# Fitting a nanobody to a patch of grease and charge

A surface that mixes oily side chains with charged ones poses a chemical problem: a binder must cover the greasy parts without stranding polar groups away from water. Here that surface, a helical stretch and its neighbouring loops, belongs to a peptidoglycan binding-like domain-containing protein from Streptomyces sp. NTH33.

The target: MPADPDGPGTLREGGTGPDVAELQQRLLRVPDVYRDGSTGGHYDSTLKAAVARFQLWYGISGDETGVYGDDTRRALESRTTLDDG

The starting nanobody: QVQLQESGGGLVQAGGSLRLSCAASGIIISGDAVAWYRQTPGKQRERIAIIMVGGRISYVDSVKGRFTISRDDAKNTMYLQMNSLIPEDTAVYYCNLIRVTWTELDEFWGRGTQVTVSS

Predicted structure:
């Protein structure tokens, strides 16, 4: 299957772009899930592990482990509101 | 070698109970997430219960209130207590250990145990 378009903004290993970079930037704000991780916009095995770690530690069960889907995005964005200052 | 071995499956009448066990060897499960899946022929495996790294437990709606996942880290074993069984619960049940390192997501699977619920 080509990249899964399950919902707008689902990100997974192999993906690239500014949406992946934003994910990386947000994960750096969460304690101990993505320490010293790249923000270069490439969804590599390290980022996949970090997404899985976030999901398992914060109780997100609605997306595939290691895949940044709607449930994971919602949880991460609520914890890392960028425009909240 | 890492091995996960399920036990406790079998034939049970509707309304009955079973307790599945999954013993791990070659790996210490403490600190990892553990889960149970089930699969009917021709369908994808469905994760039905999980204990996450922080201890949070989640179930799919179809088993909530009837099934209980637990773990005994001293015995390196996870469990699934299955109550009020219905024929729709008939499936092969798999245990799953989920280990996340810095650079890798590793999953380990048992071989599966058949649960058959007769009416």
């Amino acid at each position: 299957m080509p990249a899964d378009p399950d919902g707008p903004g689902t990100l997974r290993e192999g993906g690239t772009g500014p949406d992946v970079a934003e994910l990386q930037q947000r994960l750096l704000r969460v304690p101990d899930v993505y320490r010293d991780g790249s923000t270069g916009g490439h969804y590599d095995s390290t980022l996949k592990a970090a997404v899985a770690r976030f999901q398992l530690w914060y109780g997100i069960s609605g997306d595939e482990t290691g895949v940044y889907g709607d449930d994971t995005r919602r949880a991460l964005e609520s914890r890392t509101t960028l425009d909240d200052g | 070698q890492v091995q996960l071995q399920e036990s406790g499956g079998g034939l049970v009448q509707a309304g009955g109970s079973l307790r599945l066990s999954c013993a791990a060897s070659g790996i210490i499960i403490s600190g990892d997430a553990v889960a149970w899946y089930r699969q009917t022929p021709g369908k994808q495996r469905e994760r039905i219960a999980i204990i996450m790294v922080g201890g949070r437990i989640s179930y799919v709606d179809s088993v909530k209130g009837r099934f209980t996942i637990s773990r005994d880290d001293a015995k390196n074993t996870m469990y699934l207590q299955m109550n009020s069984l219905i024929p729709e619960d008939t499936a092969v049940y798999y245990c799953n250990l989920i280990r996340v390192t810095w650079t890798e997501l590793d999953e380990f699977w048992g071989r599966g145990t058949q649960v058959t619920v007769s009416s």

Structures and outcomes alike are computed, with no assay behind any verdict. Each candidate is built on the best design so far, the incumbent, and compared with it. Substitutions are always in the binder, numbered sequentially along its chain instead of by an antibody scheme.

## 1. Positions 50, 98 and 104

Are threonine in place of Ile50, phenylalanine in place of Ile98 and aspartate in place of Glu104 expected to raise or lower affinity? To lower it sharply. Ile98, in CDR3, rests against the target's Leu56, while the other two only graze the target. The candidate has no reliable pose, and blame cannot be divided.

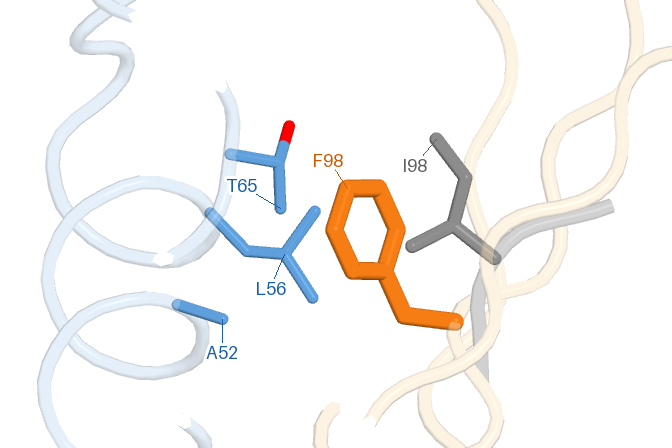
Phenylalanine in place of Ile98 near Ala52, Leu56 and Thr65, with the old side chain gray, the new one orange and target residues blue. Each close-up shows one of several predicted models, with close polar atoms joined by dashes; only those that persist from model to model count as bonds in the text.

## 2. Position 102

True or false: serine in place of Trp102 weakens predicted binding. True, and greatly. This CDR3 tryptophan lies against the target's Val33, Tyr34, Arg35 and Arg53. Serine yields no trustworthy pose, probably because it cannot replace that broad ring surface.

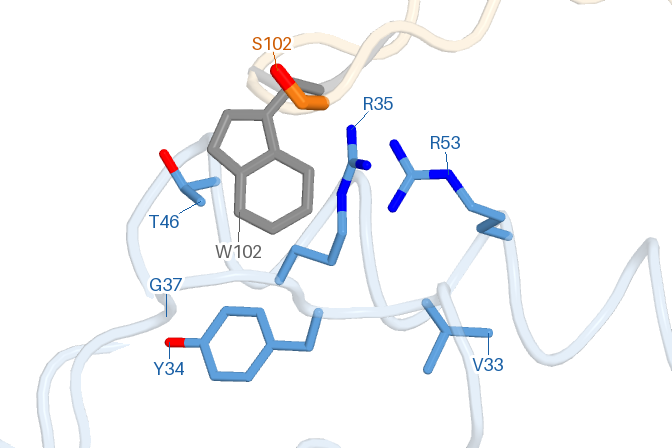
Serine in place of Trp102, with the target's Val33, Tyr34, Arg35 and Arg53.

## 3. Position 98

Before it goes on an order sheet, does tyrosine in place of Ile98 hurt? Yes, predicted binding suffers. Isoleucine's contact with the target's Leu56 gives way to an uncertain pose. A rigid ring may fit poorly here.

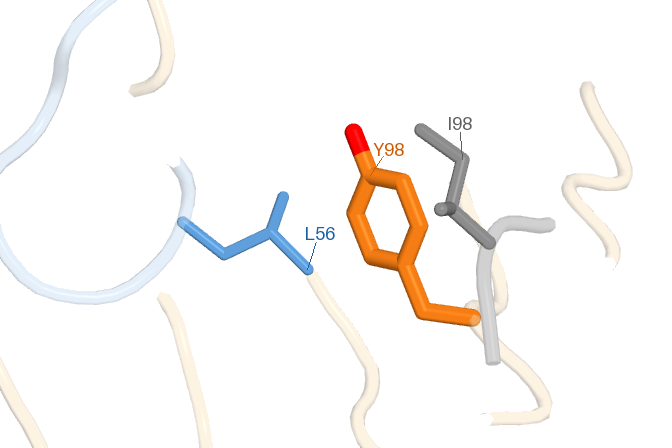
Tyrosine in place of Ile98, beside the target's Leu56.

## 4. Position 98

Would you expect valine in place of Ile98 to help? No, it should hinder engagement. Again no dependable pose emerges. One carbon shorter, valine may reach the target's Leu56 less well.

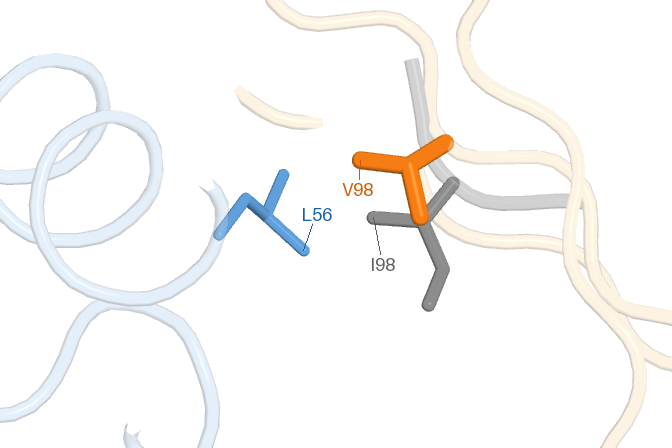
Valine in place of Ile98, beside the target's Leu56.

## 5. Position 98

Is methionine in place of Ile98 expected to enhance or reduce affinity? To enhance it. Methionine keeps the contact with the target's Leu56 and adds Thr65, suggesting that a long, flexible, nonpolar chain suits this space. This candidate becomes the incumbent.

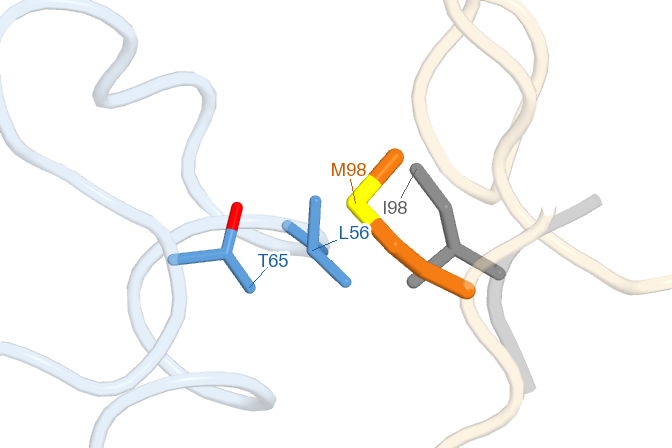
Methionine in place of Ile98, with the target's Leu56 and Thr65.

## 6. Position 102

True or false: aspartate in place of Trp102 weakens modelled binding. True, by a wide margin. Tryptophan now covers the target's Asp32, Val33, Arg35 and Arg53, whereas aspartate gives no credible pose. Even near arginines, a negative charge apparently cannot stand in for the ring.

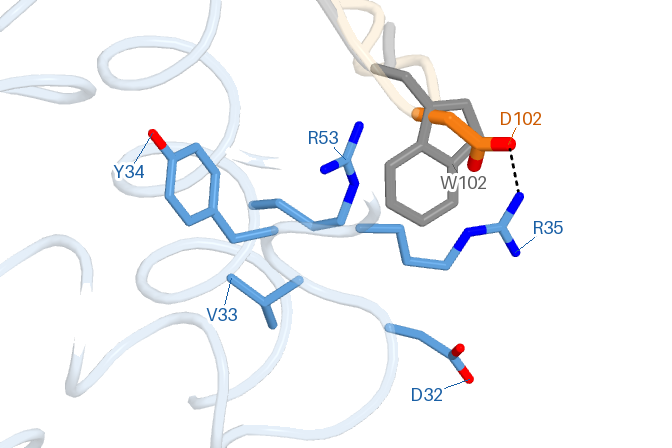
Aspartate in place of Trp102, with the target's Asp32, Val33, Arg35 and Arg53.

## 7. Positions 56, 102 and 104

Would ordering leucine in place of Arg56, tyrosine in place of Trp102 and phenylalanine in place of Glu104 cost anything? Yes, predicted binding declines. In CDR2, leucine loosens arginine's contact with the target's Gly59. Tyrosine trades tryptophan's packing for contact with Thr46 and a hydrogen bond to Arg35's backbone. Position 104 stays peripheral, and no single cause is isolated.

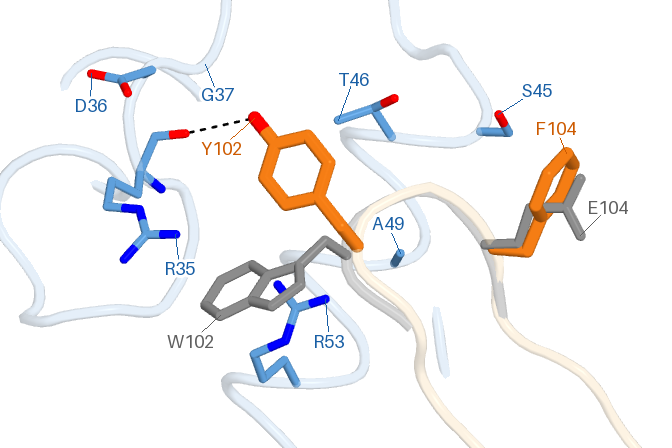
Tyrosine in place of Trp102 and phenylalanine in place of Glu104, near the target's Arg35, Ser45, Thr46 and Ala49.

## 8. Position 105

Should valine in place of Leu105 help the binder engage? No, it is predicted to be a major hindrance. This CDR3 leucine sits against the target's Ala52 and Thr65. Valine leaves the pose unresolved, perhaps because it falls short of those small side chains.

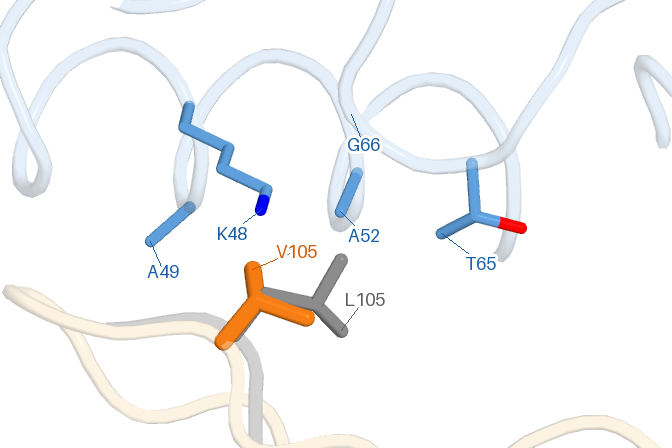
Valine in place of Leu105, near the target's Ala52 and Thr65.

## 9. Position 53

Which way does methionine in place of Val53 move expected affinity? Upward. At this CDR2 position, valine touches only the target's Trp57, while methionine also reaches Arg53 and Leu56. The wider coverage plausibly explains the gain, and this is the new incumbent.

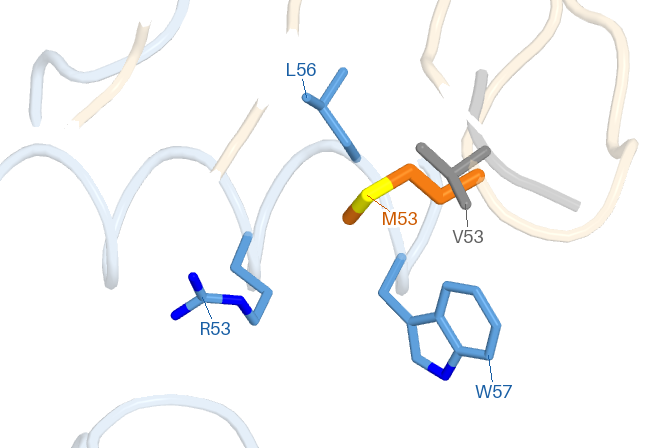
Methionine in place of Val53, with the target's Arg53, Leu56 and Trp57.

## 10. Positions 52, 53 and 54

True or false: predicted binding falls with phenylalanine in place of Met52, valine in place of Met53 and leucine in place of Gly54. False; it improves. Phenylalanine extends the contact with the target's Leu56 and Gly59 to Ile60 and Ser61. Valine gives up Arg53 but gains a backbone-to-backbone hydrogen bond with Leu56, and leucine leans on Trp57, which glycine only brushes. The three share the credit and all carry forward.

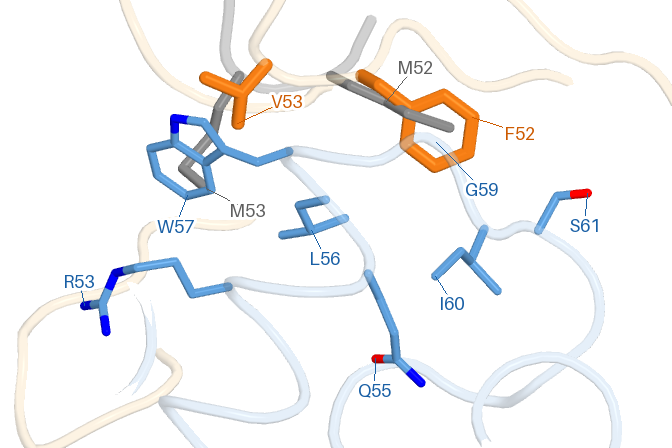
Phenylalanine in place of Met52 and valine in place of Met53, along the target's Leu56, Trp57, Gly59, Ile60 and Ser61.

## 11. Positions 52, 53 and 54

Before anyone orders them, do tyrosine in place of Phe52, isoleucine in place of Val53 and glycine in place of Leu54 do harm? Yes, modelled binding weakens. Isoleucine preserves valine's contacts, but tyrosine loses the target's Ile60 and Ser61, and glycine nearly lets go of Trp57. The binder's framework Arg47 also loses its hydrogen bond to Ser61's backbone. Any of these losses could contribute.

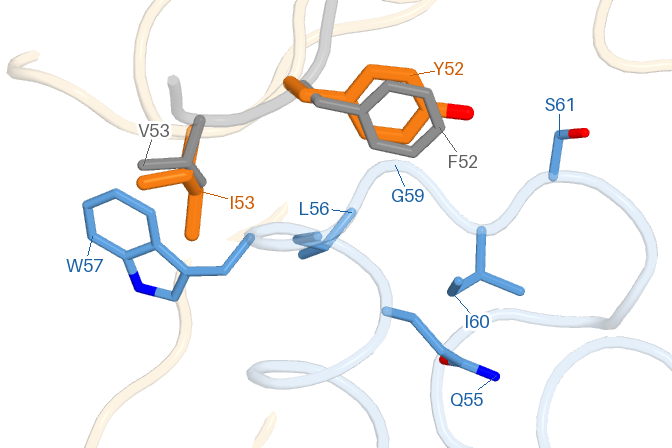
Tyrosine in place of Phe52 and isoleucine in place of Val53, near the target's Leu56, Trp57, Gly59, Ile60 and Ser61.

## 12. Position 100

Would you expect phenylalanine in place of Val100 to aid engagement? No, it should impair it severely. Valine, in CDR3, nestles against the target's Ala49 and Arg53. The ring gives no convincing pose, suggesting there is little spare room against the helix.

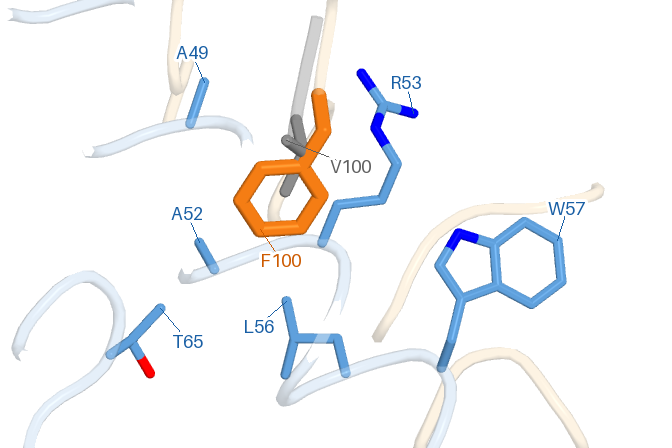
Phenylalanine in place of Val100, near the target's Ala49 and Arg53.

## 13. Positions 30, 53 and 54

Are glycine in place of Ser30, isoleucine in place of Val53 and glycine in place of Leu54 expected to strengthen or weaken affinity? To weaken it. Position 30, in CDR1, makes no lasting contact either way, and isoleucine mirrors valine. Leucine's lost packing on the target's Trp57 is the likeliest cause, though it is not tested alone.

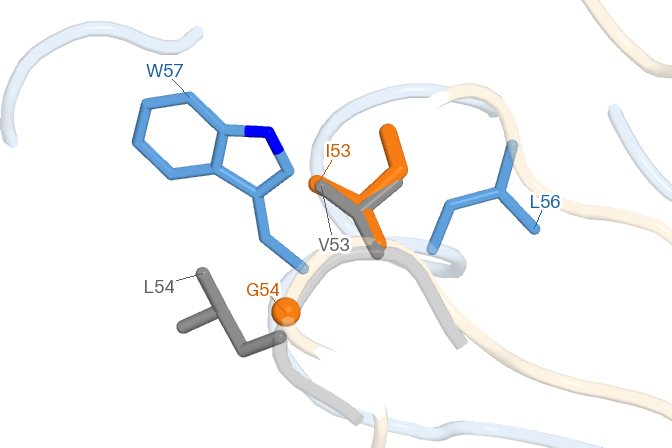
Isoleucine in place of Val53 and glycine in place of Leu54, with the target's Leu56 and Trp57.

## 14. Positions 52, 53 and 102

True or false: tyrosine in place of Phe52, isoleucine in place of Val53 and glutamate in place of Trp102 lower predicted binding. True. Tyrosine hydrogen-bonds to the backbone of the target's Ile60 but loses Ser61, as does the binder's Arg47. Isoleucine holds valine's contacts, and glutamate exchanges tryptophan's packing for a salt bridge with Arg35. The new polar bonds apparently fail to cover the losses.

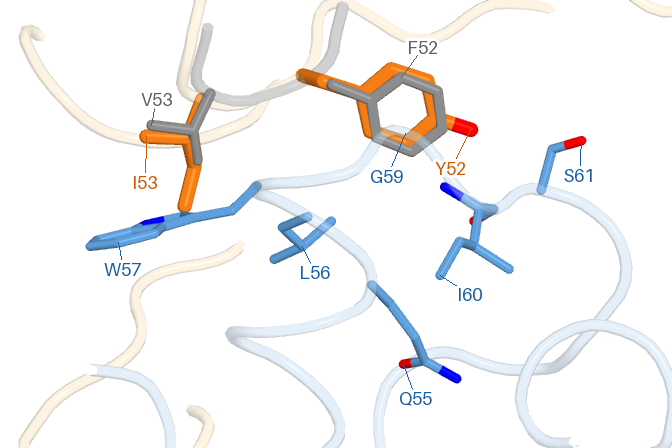
Tyrosine in place of Phe52 and isoleucine in place of Val53, near the target's Leu56, Trp57, Gly59 and Ile60.

## 15. Position 54

Is there harm in ordering phenylalanine in place of Leu54? No, the prediction is essentially neutral. Both rest on the target's Trp57, so either hydrophobe seems to serve. Elsewhere, the binder's Trp102 swaps contact with Asp32 for Tyr34. The incumbent keeps its leucine.

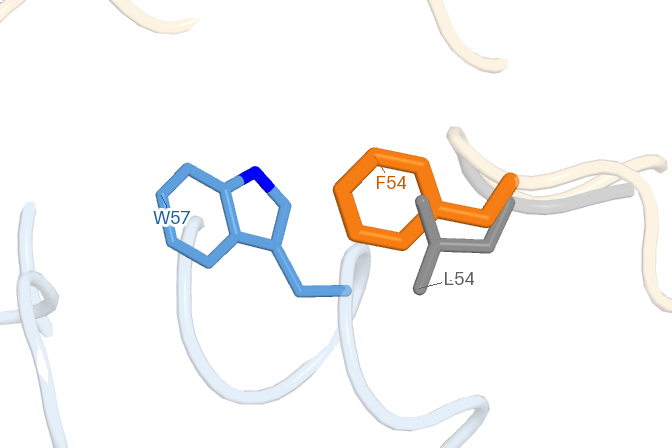
Phenylalanine in place of Leu54, beside the target's Trp57.

## 16. Position 102

Would serine in place of Trp102 help the current incumbent? No, predicted engagement drops steeply. Serine merely skims the target's Thr46, Ala49 and Arg53, abandoning Asp32, Val33 and Arg35. The reshaped CDR2 evidently cannot compensate.

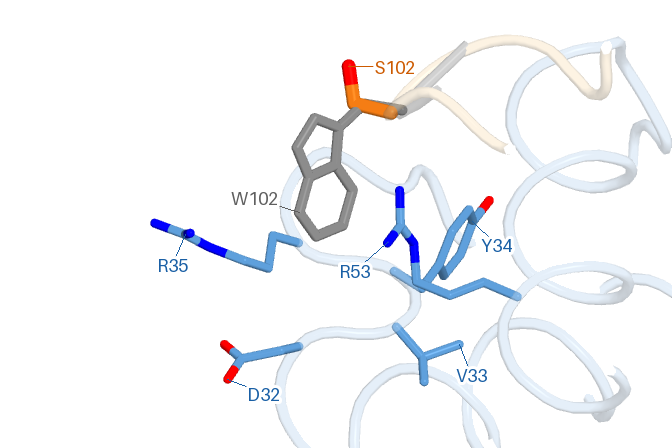
Serine in place of Trp102, with the target's Asp32, Val33, Arg35 and Arg53.

## 17. Positions 33, 54 and 56

What do leucine in place of Ala33, phenylalanine in place of Leu54 and tyrosine in place of Arg56 do to expected affinity? They reduce it greatly. In the incumbent, CDR1's Ala33 touches the target's Leu56, and the binder's Arg56 hydrogen-bonds to Gly59's backbone. The candidate has no reliable pose. Since phenylalanine alone is neutral, suspicion falls on crowding at 33 or the missing arginine.

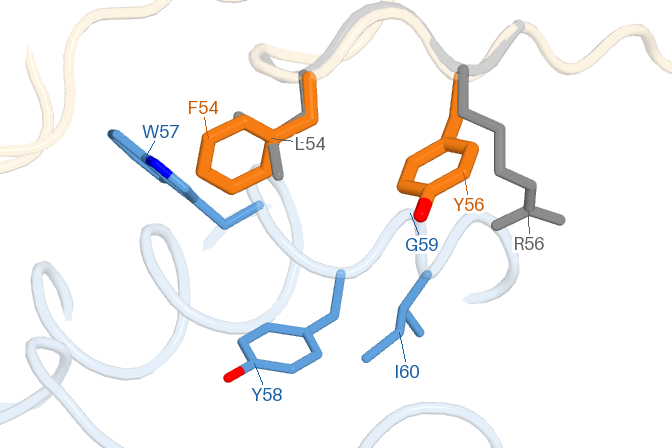
Tyrosine in place of Arg56 and phenylalanine in place of Leu54, laid onto the earlier design's pose near the target's Trp57 and Gly59.

## 18. Positions 53, 98 and 102

True or false: serine in place of Val53, glutamate in place of Met98 and serine in place of Trp102 weaken predicted binding. True, markedly. Ser53 keeps the backbone bond but loses the target's Trp57, while Glu98 hydrogen-bonds to Thr65 but leaves Leu56. Ser102 again sheds tryptophan's packing, a change costly enough alone to obscure the others' effects.

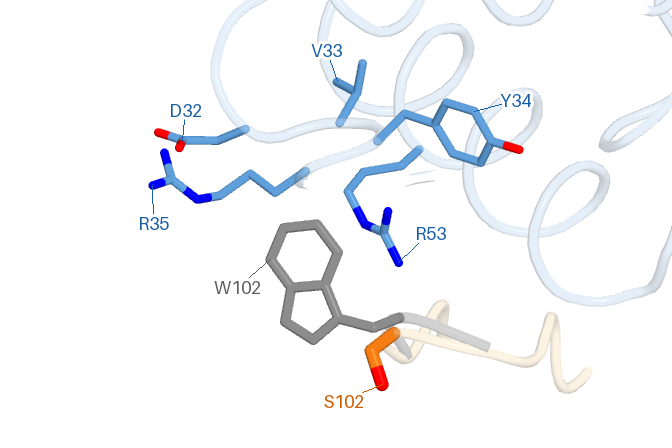
Serine in place of Trp102, near the target's Asp32, Val33, Arg35 and Arg53.

## What this target wants

Candidate 10 is the best overall, with a confidently modelled interface and far better predicted binding than the start. It carries phenylalanine in place of Met52, leucine in place of Gly54 and methionine in place of Ile98.

Its sequence: QVQLQESGGGLVQAGGSLRLSCAASGIIISGDAVAWYRQTPGKQRERIAIIFVLGRISYVDSVKGRFTISRDDAKNTMYLQMNSLIPEDTAVYYCNLMRVTWTELDEFWGRGTQVTVSS

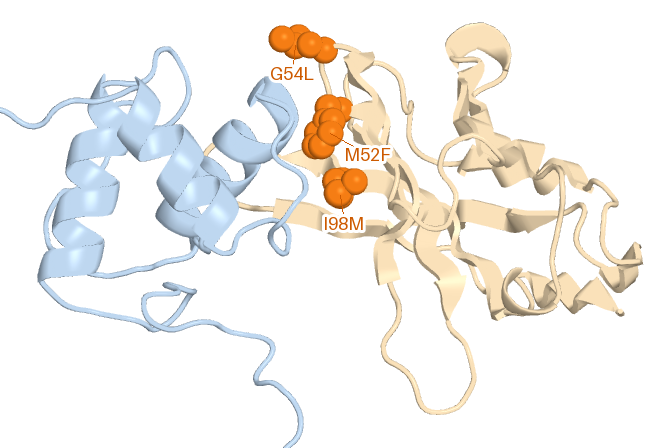
The final complex, with the target pale blue, the binder pale orange and side chains that differ from the start as orange spheres.

The predictions favor nonpolar coverage of the target's Leu56 and Trp57. On the binder, that means flexible methionine at 98 and a CDR2 combining phenylalanine at 52, valine at 53 and leucine or phenylalanine at 54. They also favor keeping the broad tryptophan at 102 against the target's Val33, Arg35 and Arg53, compact valine at 100, and leucine's reach at 105.

Modelled hydrogen bonds surround this packing: the binder's Arg47 to Ser61 and Thr65, its Arg56 to Gly59, and the backbones of its Val53, Thr101 and Thr103 to Leu56, Arg53 and Ser45 respectively. Their individual value is untested.

The predictions argue against rings at 98 or 100, valine at 98 or 105, a return to glycine at 54, and above all trading Trp102 for a small or charged side chain.